Shaping a nanobody against ribosomal protein uS8z/uS8w

The surface that this nanobody covered on the eukaryotic small ribosomal subunit protein uS8z/uS8w consisted of a loop, neighbouring helices and short stretches of strand. It mixed aromatic and aliphatic side chains with charges of both signs.

Target sequence: MVRISVLNDALKSMYNAEKRGKRQVMIRPSSKVIIKFLIVMQKHGYIGEFEYVDDHRSGKIVVELNGRLNKCGVISPRFDVGVKEIEGWTARLLPSRQFGYIVLTTSAGIMDHEEARRKNVGGKVLGFFY

Starting nanobody: QVQLQESGGGLVQAGGSLRLSCTTSGFTSSIIIMSWFRQAPGEEREFVGAIVLFLGKTDYADSVKGRFTISRDNAKNTFYLQMNSLKTEDTAVYYCAALAETRRDPGLLYMYWGQGTQVTVSS

Structure prediction before any mutation:
């Protein structure tokens, strides 16, 4: 049985819930990477509020959906990406240069590709949303 | 139907070489990443290497760097794992995997797996 990452499972759940018109989705287990990814999505208005819920296990996250999330996905394995290589990834994964976000894990934290470009830092490609 | 088929496995002596093939069919959209994994008996499946198809960028596990090379035949939907300087520790079932969009949910990425091919390295 092939294992899918917990981040991938979380994004798939959000995508499926959004497609069904749900106003909320529960994500479990929680993880630091999932929470940081959600922060980037929330920052750009693709999801509403979210809340960590202690279930005395690995935790849950309840995410409010606002109808703005069209697609999302995880890139596996995580490839190194320099600042100059970001354009290639946006061209392949995003619908246009001005719409959607690539999420990277960098030495300065998890951030979108616009922030990475502004900070002139590279990292590893984590996923995308739009 | 999406299919991945590995071939080229077999028995080889330590220090020898072997080339595995992975033929893909049924993908309606371009594959983003092709990967090779391996699994020895009683062990977890282990990453071997991968290629980002639209960039040509490759990455390899430390245990195989300099010995294994991933390549593709653009004309044949075929991806290769060239394995040189083989060691007994390389004995495993080798799987290819493709990260691609599904027809049903464009924009979602899924990992598709082949059935595996056995590689046995004898001393």
């Amino acid at each position: 049985m092939v294992r899918i990452s917990v981040l991938n499972d979380a994004l798939k759940s959000m995508y499926n819930a959004e497609k069904r018109g749900k106003r909320q989705v529960m994500i479990r287990p929680s993880s630091k990477v999932i929470i940081k990814f959600l922060i980037v999505m929330q920052k750009h208005g693709y999801i509403g509020e979210f809340e960590y819920v202690d279930d005395h296990r690995s935790g849950k996250i309840v995410v409010e959906l606002n109808g703005r999330l069209n697609k999302c996905g995880v890139i596996s394995p995580r490839f190194d990406v320099g600042v100059k290589e970001i354009e290639g990834w946006t061209a392949r994964l995003l619908p246009s240069r001005q719409f959607g976000y690539i999420v990277l894990t960098t030495s300065a934290g998890i951030m979108d590709h616009e922030e990475a470009r502004r900070k002139n830092v590279g990292g590893k490609v984590l996923g995308f949303f739009y | 139907q999406v299919q991945l088929q590995e071939s080229g496995g077999g028995l080889v002596q330590a220090g020898g070489s072997l080339r595995l093939s992975c033929t893909t069919s049924g993908f309606t959209s371009s594959i983003i990443i092709m990967s090779w994994f391996r699994q020895a008996p009683g062990e977890e499946r282990e990453f071997v290497g991968a290629i980002v198809l639209f960039l040509g960028k490759t990455d390899y596990a430390d245990s195989v760097k300099g010995r294994f090379t991933i390549s593709r035949d653009n004309a044949k939907n075929t991806f290769y794992l060239q394995m040189n300087s083989l060691k007994t520790e390389d004995t495993a079932v080798y799987y290819c995997a493709a990260l691609a969009e599904t027809r049903r949910d464009p924009g979602l990425l899924y990992m598709y797996w082949g059935q595996g091919t056995q590689v046995t390295v004898s001393s």

All structures and binding effects described here were computed, and however plausible, none was measured. Residues are numbered sequentially along each chain, without an antibody numbering scheme.

At the start, the binder's Ile33, Phe47 and Ala50 lay against the target loop carrying Pro77 and Phe79. Its second binding loop, CDR2, reached target Glu85, Trp89 and Arg92, while CDR3 touched target Tyr15, Ile75 and Phe128. Each design was made from the running best and compared with it.

The first design, V52I, ranked lower than the start. In CDR2, Val52 had rested against target Phe79 and Trp89, and with isoleucine the binder could not be placed reliably. The longer, still beta-branched side chain may have fitted poorly against these rings.

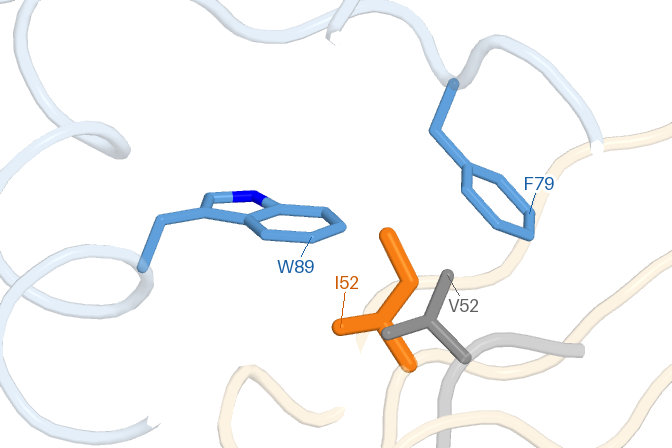
V52I beside target Phe79 and Trp89, with the old side chain gray, the new one orange and target residues blue. In every panel, a dashed line is a polar contact in that particular model; the text goes by what most predictions agree on, which may be fewer bonds.

R104D+L109Y, in CDR3, gave a far poorer predicted binder. Arg104 had made no lasting contact, whereas Leu109 had leaned on target Phe128. No trustworthy complex emerged, so crowding by tyrosine and the charge reversal both remained possible causes.

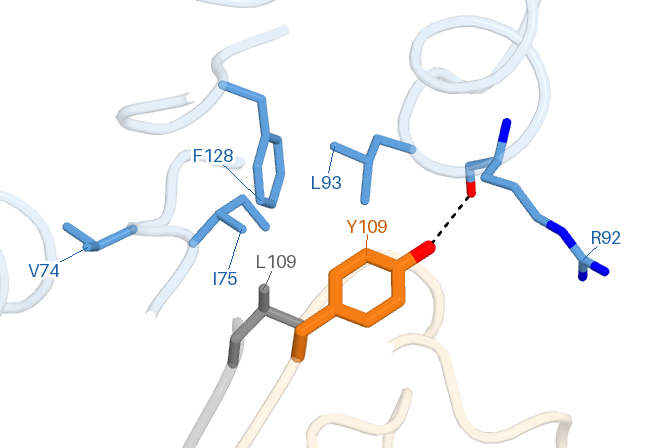
L109Y among target Val74, Ile75, Leu93 and Phe128.

With Y110E the modelled interaction got stronger, and this design became the running best. Tyr110 in CDR3 had only grazed target Lys12, but glutamate formed a salt bridge with it, and binder Asp105 gained a hydrogen bond to target Tyr15. Pairing opposite charges probably accounted for the gain in this pose.

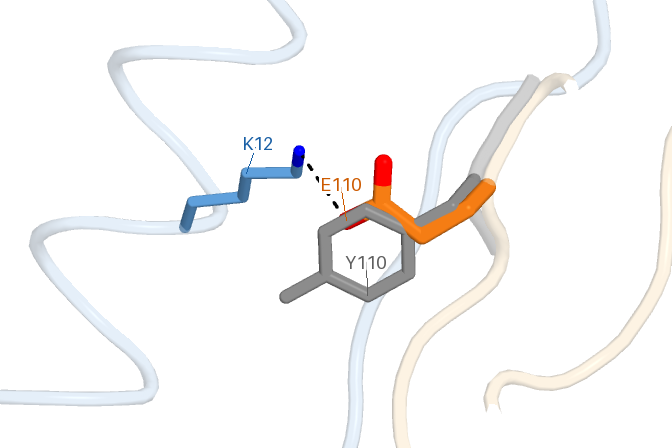
Y110E next to target Lys12.

V52L+R103P ranked lower and was dropped. Leu52 kept valine's contacts with target Phe79 and Trp89, and CDR3 position 103 had no steady partner before or after. Elsewhere, binder Leu99 and Met111 lost contact with target Ile75 and Ser76, respectively. Proline might have reshaped CDR3, but the two changes could not be separated.

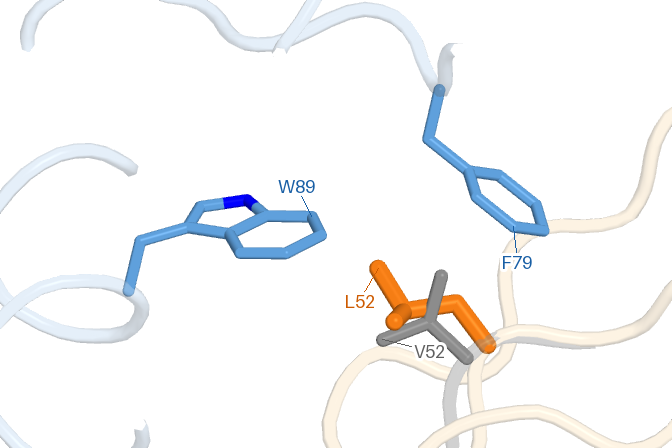
V52L against target Phe79 and Trp89.

I32L+V52L+L108G made a better predicted binder, and all three changes were carried forward. Leu32 in CDR1 stayed on target Arg92, and Leu52 on Phe79 and Trp89. Glycine at CDR3 position 108 gave up leucine's contact with target Tyr15. Framework Phe37 and Arg45 now reached target Val2 and Met1, binder Leu55 moved from target Trp89 to Glu85, and binder Ser30 lost its hydrogen bond to target Arg92. Amid these trades, no single change could take the credit.

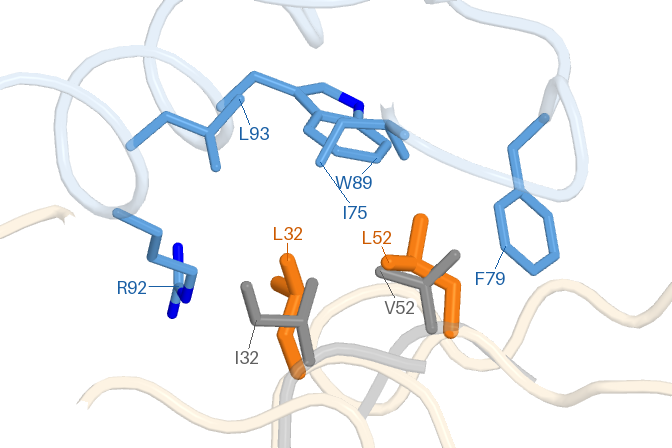
V52L and I32L with target Phe79, Trp89 and Arg92.

L32F+L52W+D105A ranked far lower. The binder adopted a different pose, with Phe32 against target Met26, Val53 and Val62, and Trp52 among target Glu49, Glu51, Val62 and Glu64. Alanine lost the faint contacts of binder Asp105. The larger rings may have been too bulky for the original site.

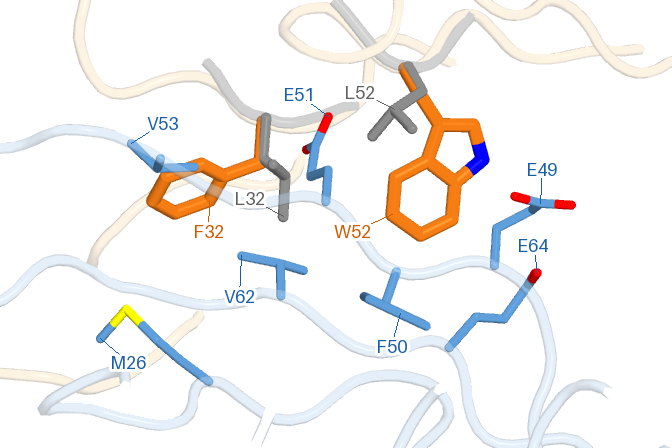
L52W and L32F near target Met26, Glu49, Glu51 and Val62, with the old binder laid onto the new pose.

E110Y+M111Q was expected to help and became the running best. By then binder Glu110 no longer held its salt bridge. The restored tyrosine hydrogen-bonded to the backbone of target Ser76, while position 111 had no steady contact either way. The pose shifted, bringing binder Glu101 into a salt bridge with target Arg92 and binder Arg103 into a hydrogen bond with the backbone of target Leu94. The residue that suited position 110 apparently depended on its surroundings.

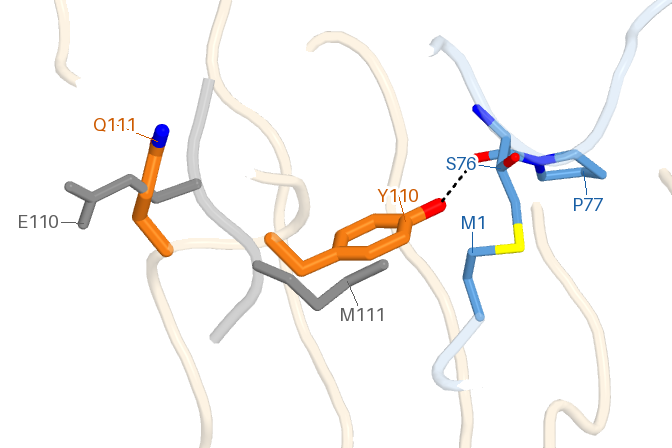
E110Y and M111Q near target Met1, Ser76 and Pro77.

R104E left the ranking about level and was not kept. Arginine had brushed target Lys71, and glutamate made a backbone hydrogen bond to it. Despite the opposite charges, no salt bridge appeared.

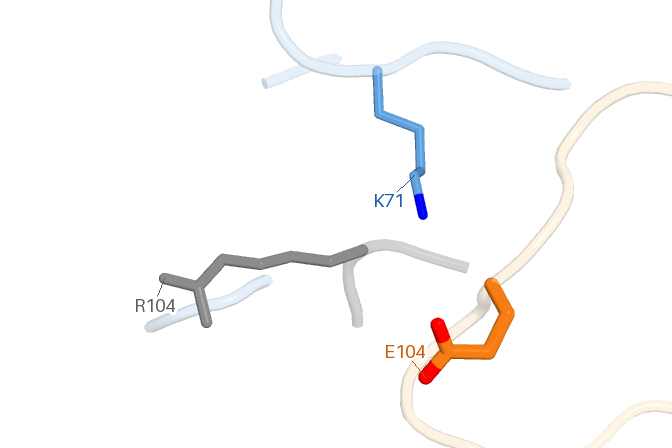
R104E beside target Lys71, with the old binder laid onto the new pose.

For I31L+T102N+R103P, predicted binding was essentially unchanged, so the running best stood. Position 31 in CDR1 remained out of steady contact, and Asn102 made a backbone-to-backbone hydrogen bond with target Arg92. Proline exchanged arginine's bonds to target Ala91 and Leu94 for a backbone bond to Lys71 and contact with Leu93. Gains and losses may have cancelled.

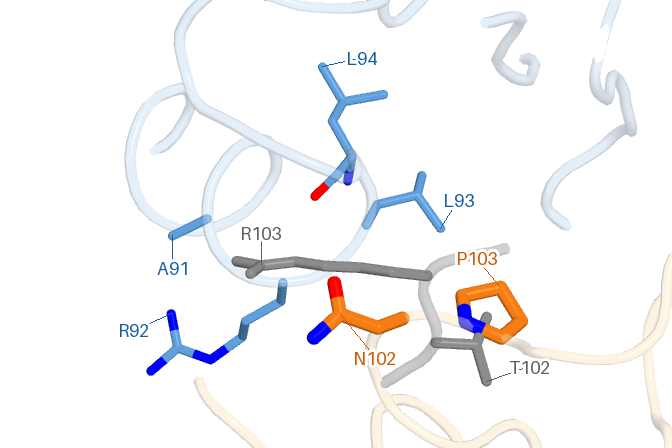
R103P and T102N along target Ala91 to Leu94, with the old binder laid onto the new pose.

The reversion L52V weakened the modelled interaction, so leucine stayed. Both residues touched target Phe79 and Trp89. With valine, binder Leu32 and Leu55 gained contacts with target Leu93 and Trp89, but binder Arg103 lost its bond to target Leu94. This design isolated position 52, suggesting that leucine's reach and shape suited the aromatic pair better.

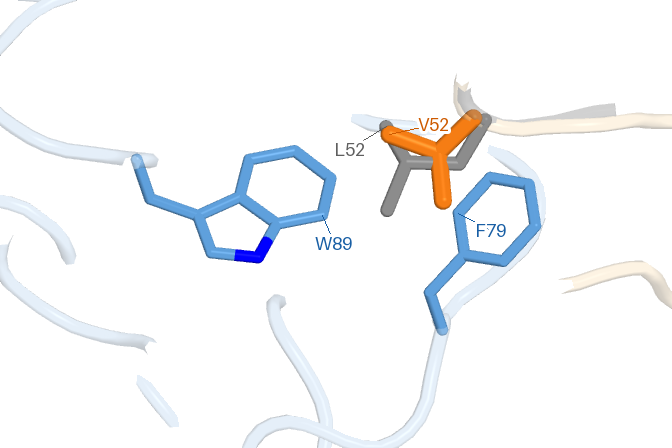
L52V against target Phe79 and Trp89.

T102N+P106Y+L109I, all in CDR3, ranked higher and became the running best. Ile109 retained leucine's contacts with target Val74 and Ser76 and added Asn8. Tyr106, like proline, only skimmed target Tyr15 and Lys71, and Asn102 had no steady partner. The added packing was a plausible cause, though it was never tested alone.

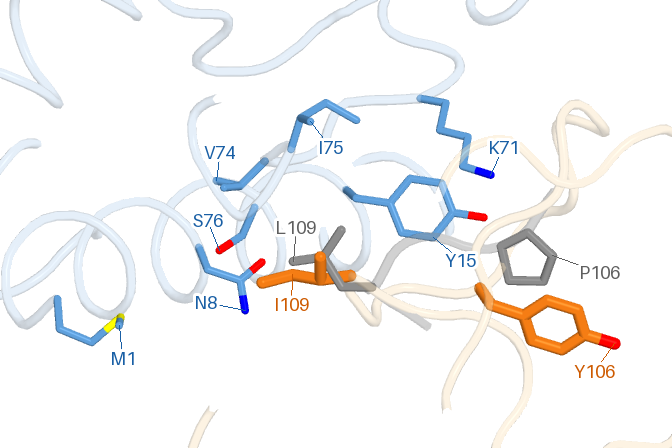
P106Y and L109I with target Asn8, Tyr15, Lys71, Val74 and Ser76.

I33V+E101D was expected to hurt and was discarded. Val33 in CDR1 still met target Phe79, but Asp101 in CDR3 lost both the packing and the salt bridge that glutamate had made with target Arg92. Aspartate, one carbon shorter, probably could not reach. New CDR3 contacts with target Cys72, Ile75 and Ser76 did not compensate.

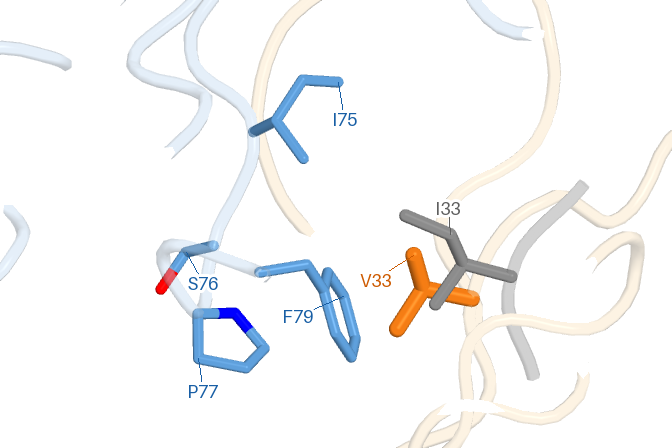
I33V beside target Ile75, Ser76, Pro77 and Phe79.

F54L+L55G+Y110F produced a much poorer predicted binder, with no dependable placement. In CDR2, Phe54 had covered target Gly88, Trp89 and Arg92, and Leu55 had rested on Glu85. Shrinking both probably stripped packing from this helix, while Phe110 lacked the hydroxyl that presumably bonded to target Ser76.

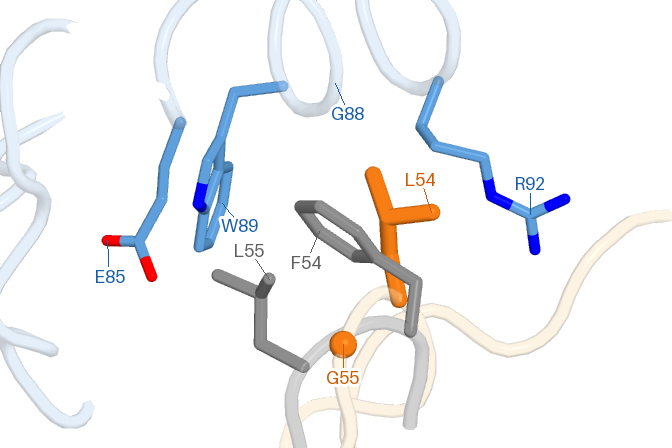
F54L and L55G over target Glu85, Gly88, Trp89 and Arg92.

R103I+R104E+G107E ranked about the same and was set aside. Binder Arg103 had by then settled against target Tyr130. Isoleucine touched target Leu93 and Phe128, and the changed residues made backbone hydrogen bonds involving target Lys71, Tyr130 and Lys12. The contacts did not explain why these additions brought no gain.

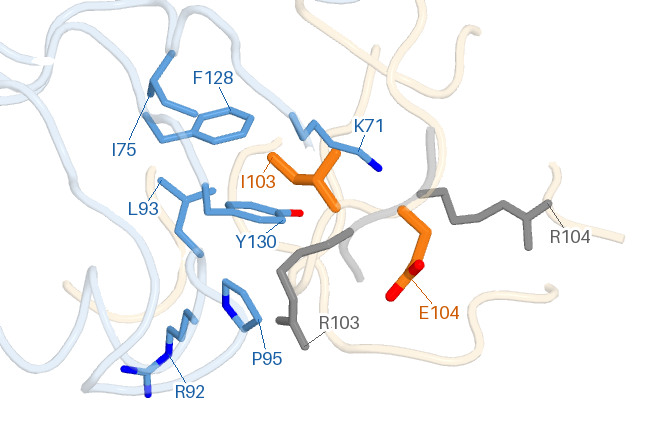
R103I and R104E among target Lys71, Leu93, Phe128 and Tyr130.

With L52K+L99V+Y110L the modelled interaction got far weaker, and no reliable complex formed. Lysine put a charge where leucine had met target Phe79 and Trp89, which was likely costly. Leucine at 110 could not supply tyrosine's side-chain hydrogen bond, while binder Leu99 had only lightly touched target Ile75.

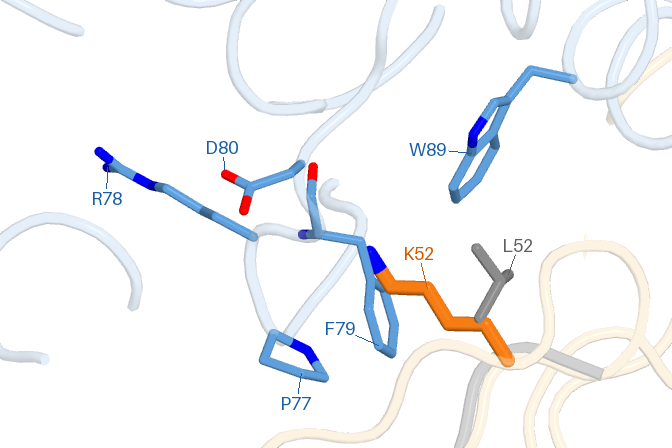
L52K near target Phe79 and Trp89, with the variant laid onto the earlier design's pose.

R103N was expected neither to help nor to hurt, and arginine stayed. Contact with target Tyr130 gave way to a backbone hydrogen bond with Lys71, suggesting that this position needed no particular side chain.

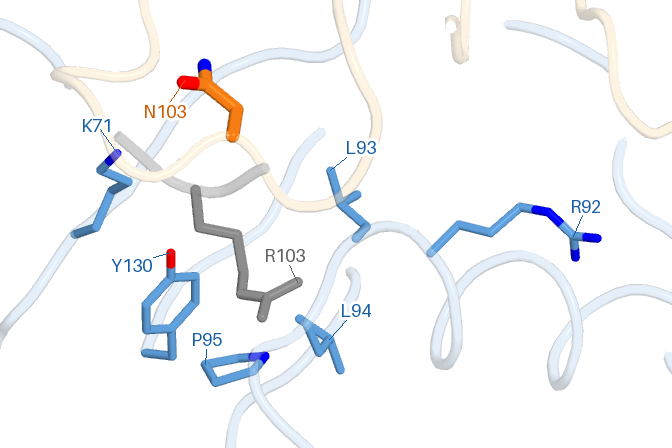
R103N with target Lys71, Leu93 and Tyr130.

F54W ranked level with the running best and was not adopted. Tryptophan covered the same target Gly88, Trp89 and Arg92. Glycine's lack of a side chain probably left room on the helix for either flat ring.

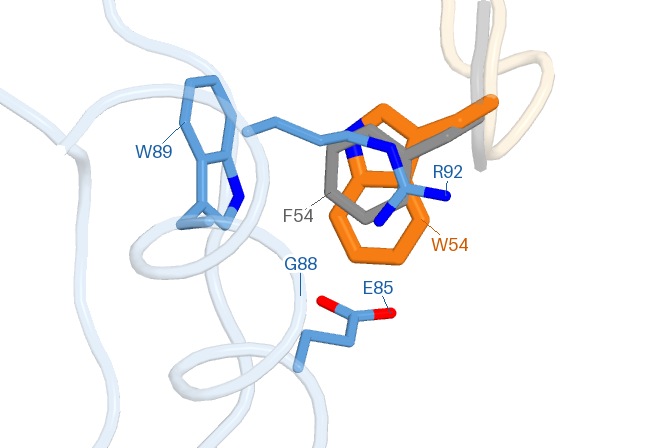
F54W over target Gly88, Trp89 and Arg92.

K57N+R103T+Y110R ranked far lower and yielded no credible pose. In CDR2, Lys57 had formed a salt bridge with target Glu85 and a hydrogen bond to the backbone of Asp80, and short, neutral asparagine was unlikely to replace it. The design also replaced the binder residues that had met target Tyr130 and Ser76, so the cause remained unresolved.

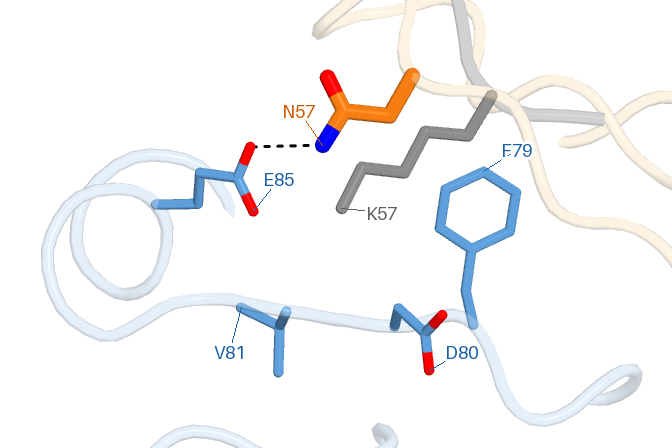
K57N beside target Asp80 and Glu85.

The best design overall, a far better predicted binder than the start, carried I32L+V52L+T102N+P106Y+L108G+L109I+M111Q, with position 110 back at tyrosine.

Final nanobody: QVQLQESGGGLVQAGGSLRLSCTTSGFTSSILIMSWFRQAPGEEREFVGAILLFLGKTDYADSVKGRFTISRDNAKNTFYLQMNSLKTEDTAVYYCAALAENRRDYGGIYQYWGQGTQVTVSS

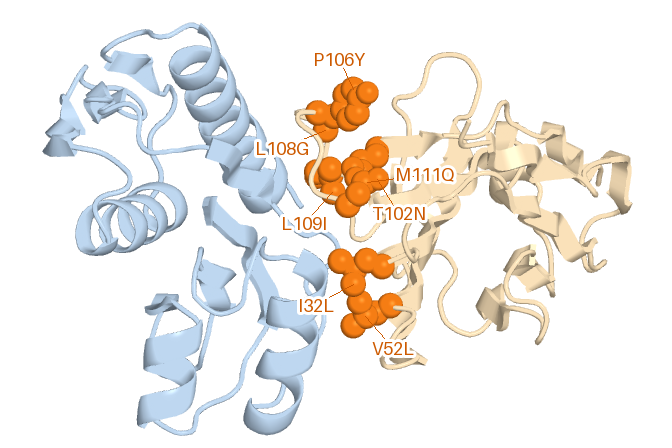
The final complex, with the target pale blue, the binder pale orange and side chains that differ from the start as orange spheres.

The predictions favored hydrophobic cover over target Pro77, Phe79 and Trp89, supplied by binder Ile33, Phe47, Ala50, Leu52 and Phe54. Leucine was the preferred residue at 52, and either phenylalanine or tryptophan served at 54. Around this core, they favored long charged side chains, with binder Lys57 facing target Glu85 and binder Glu101 facing target Arg92, along with an aliphatic residue at 109 and a hydrogen-bonding tyrosine at 110 near target Ser76. These outer preferences rested on combined changes and were less certain. Binder positions 103 and 104 tolerated varied chemistry in the later designs.

The models argued against beta-branched residues at 52 and, more tentatively, against charge there, large rings at 32 and 52, and shorter side chains at 54, 55, 57 and 101.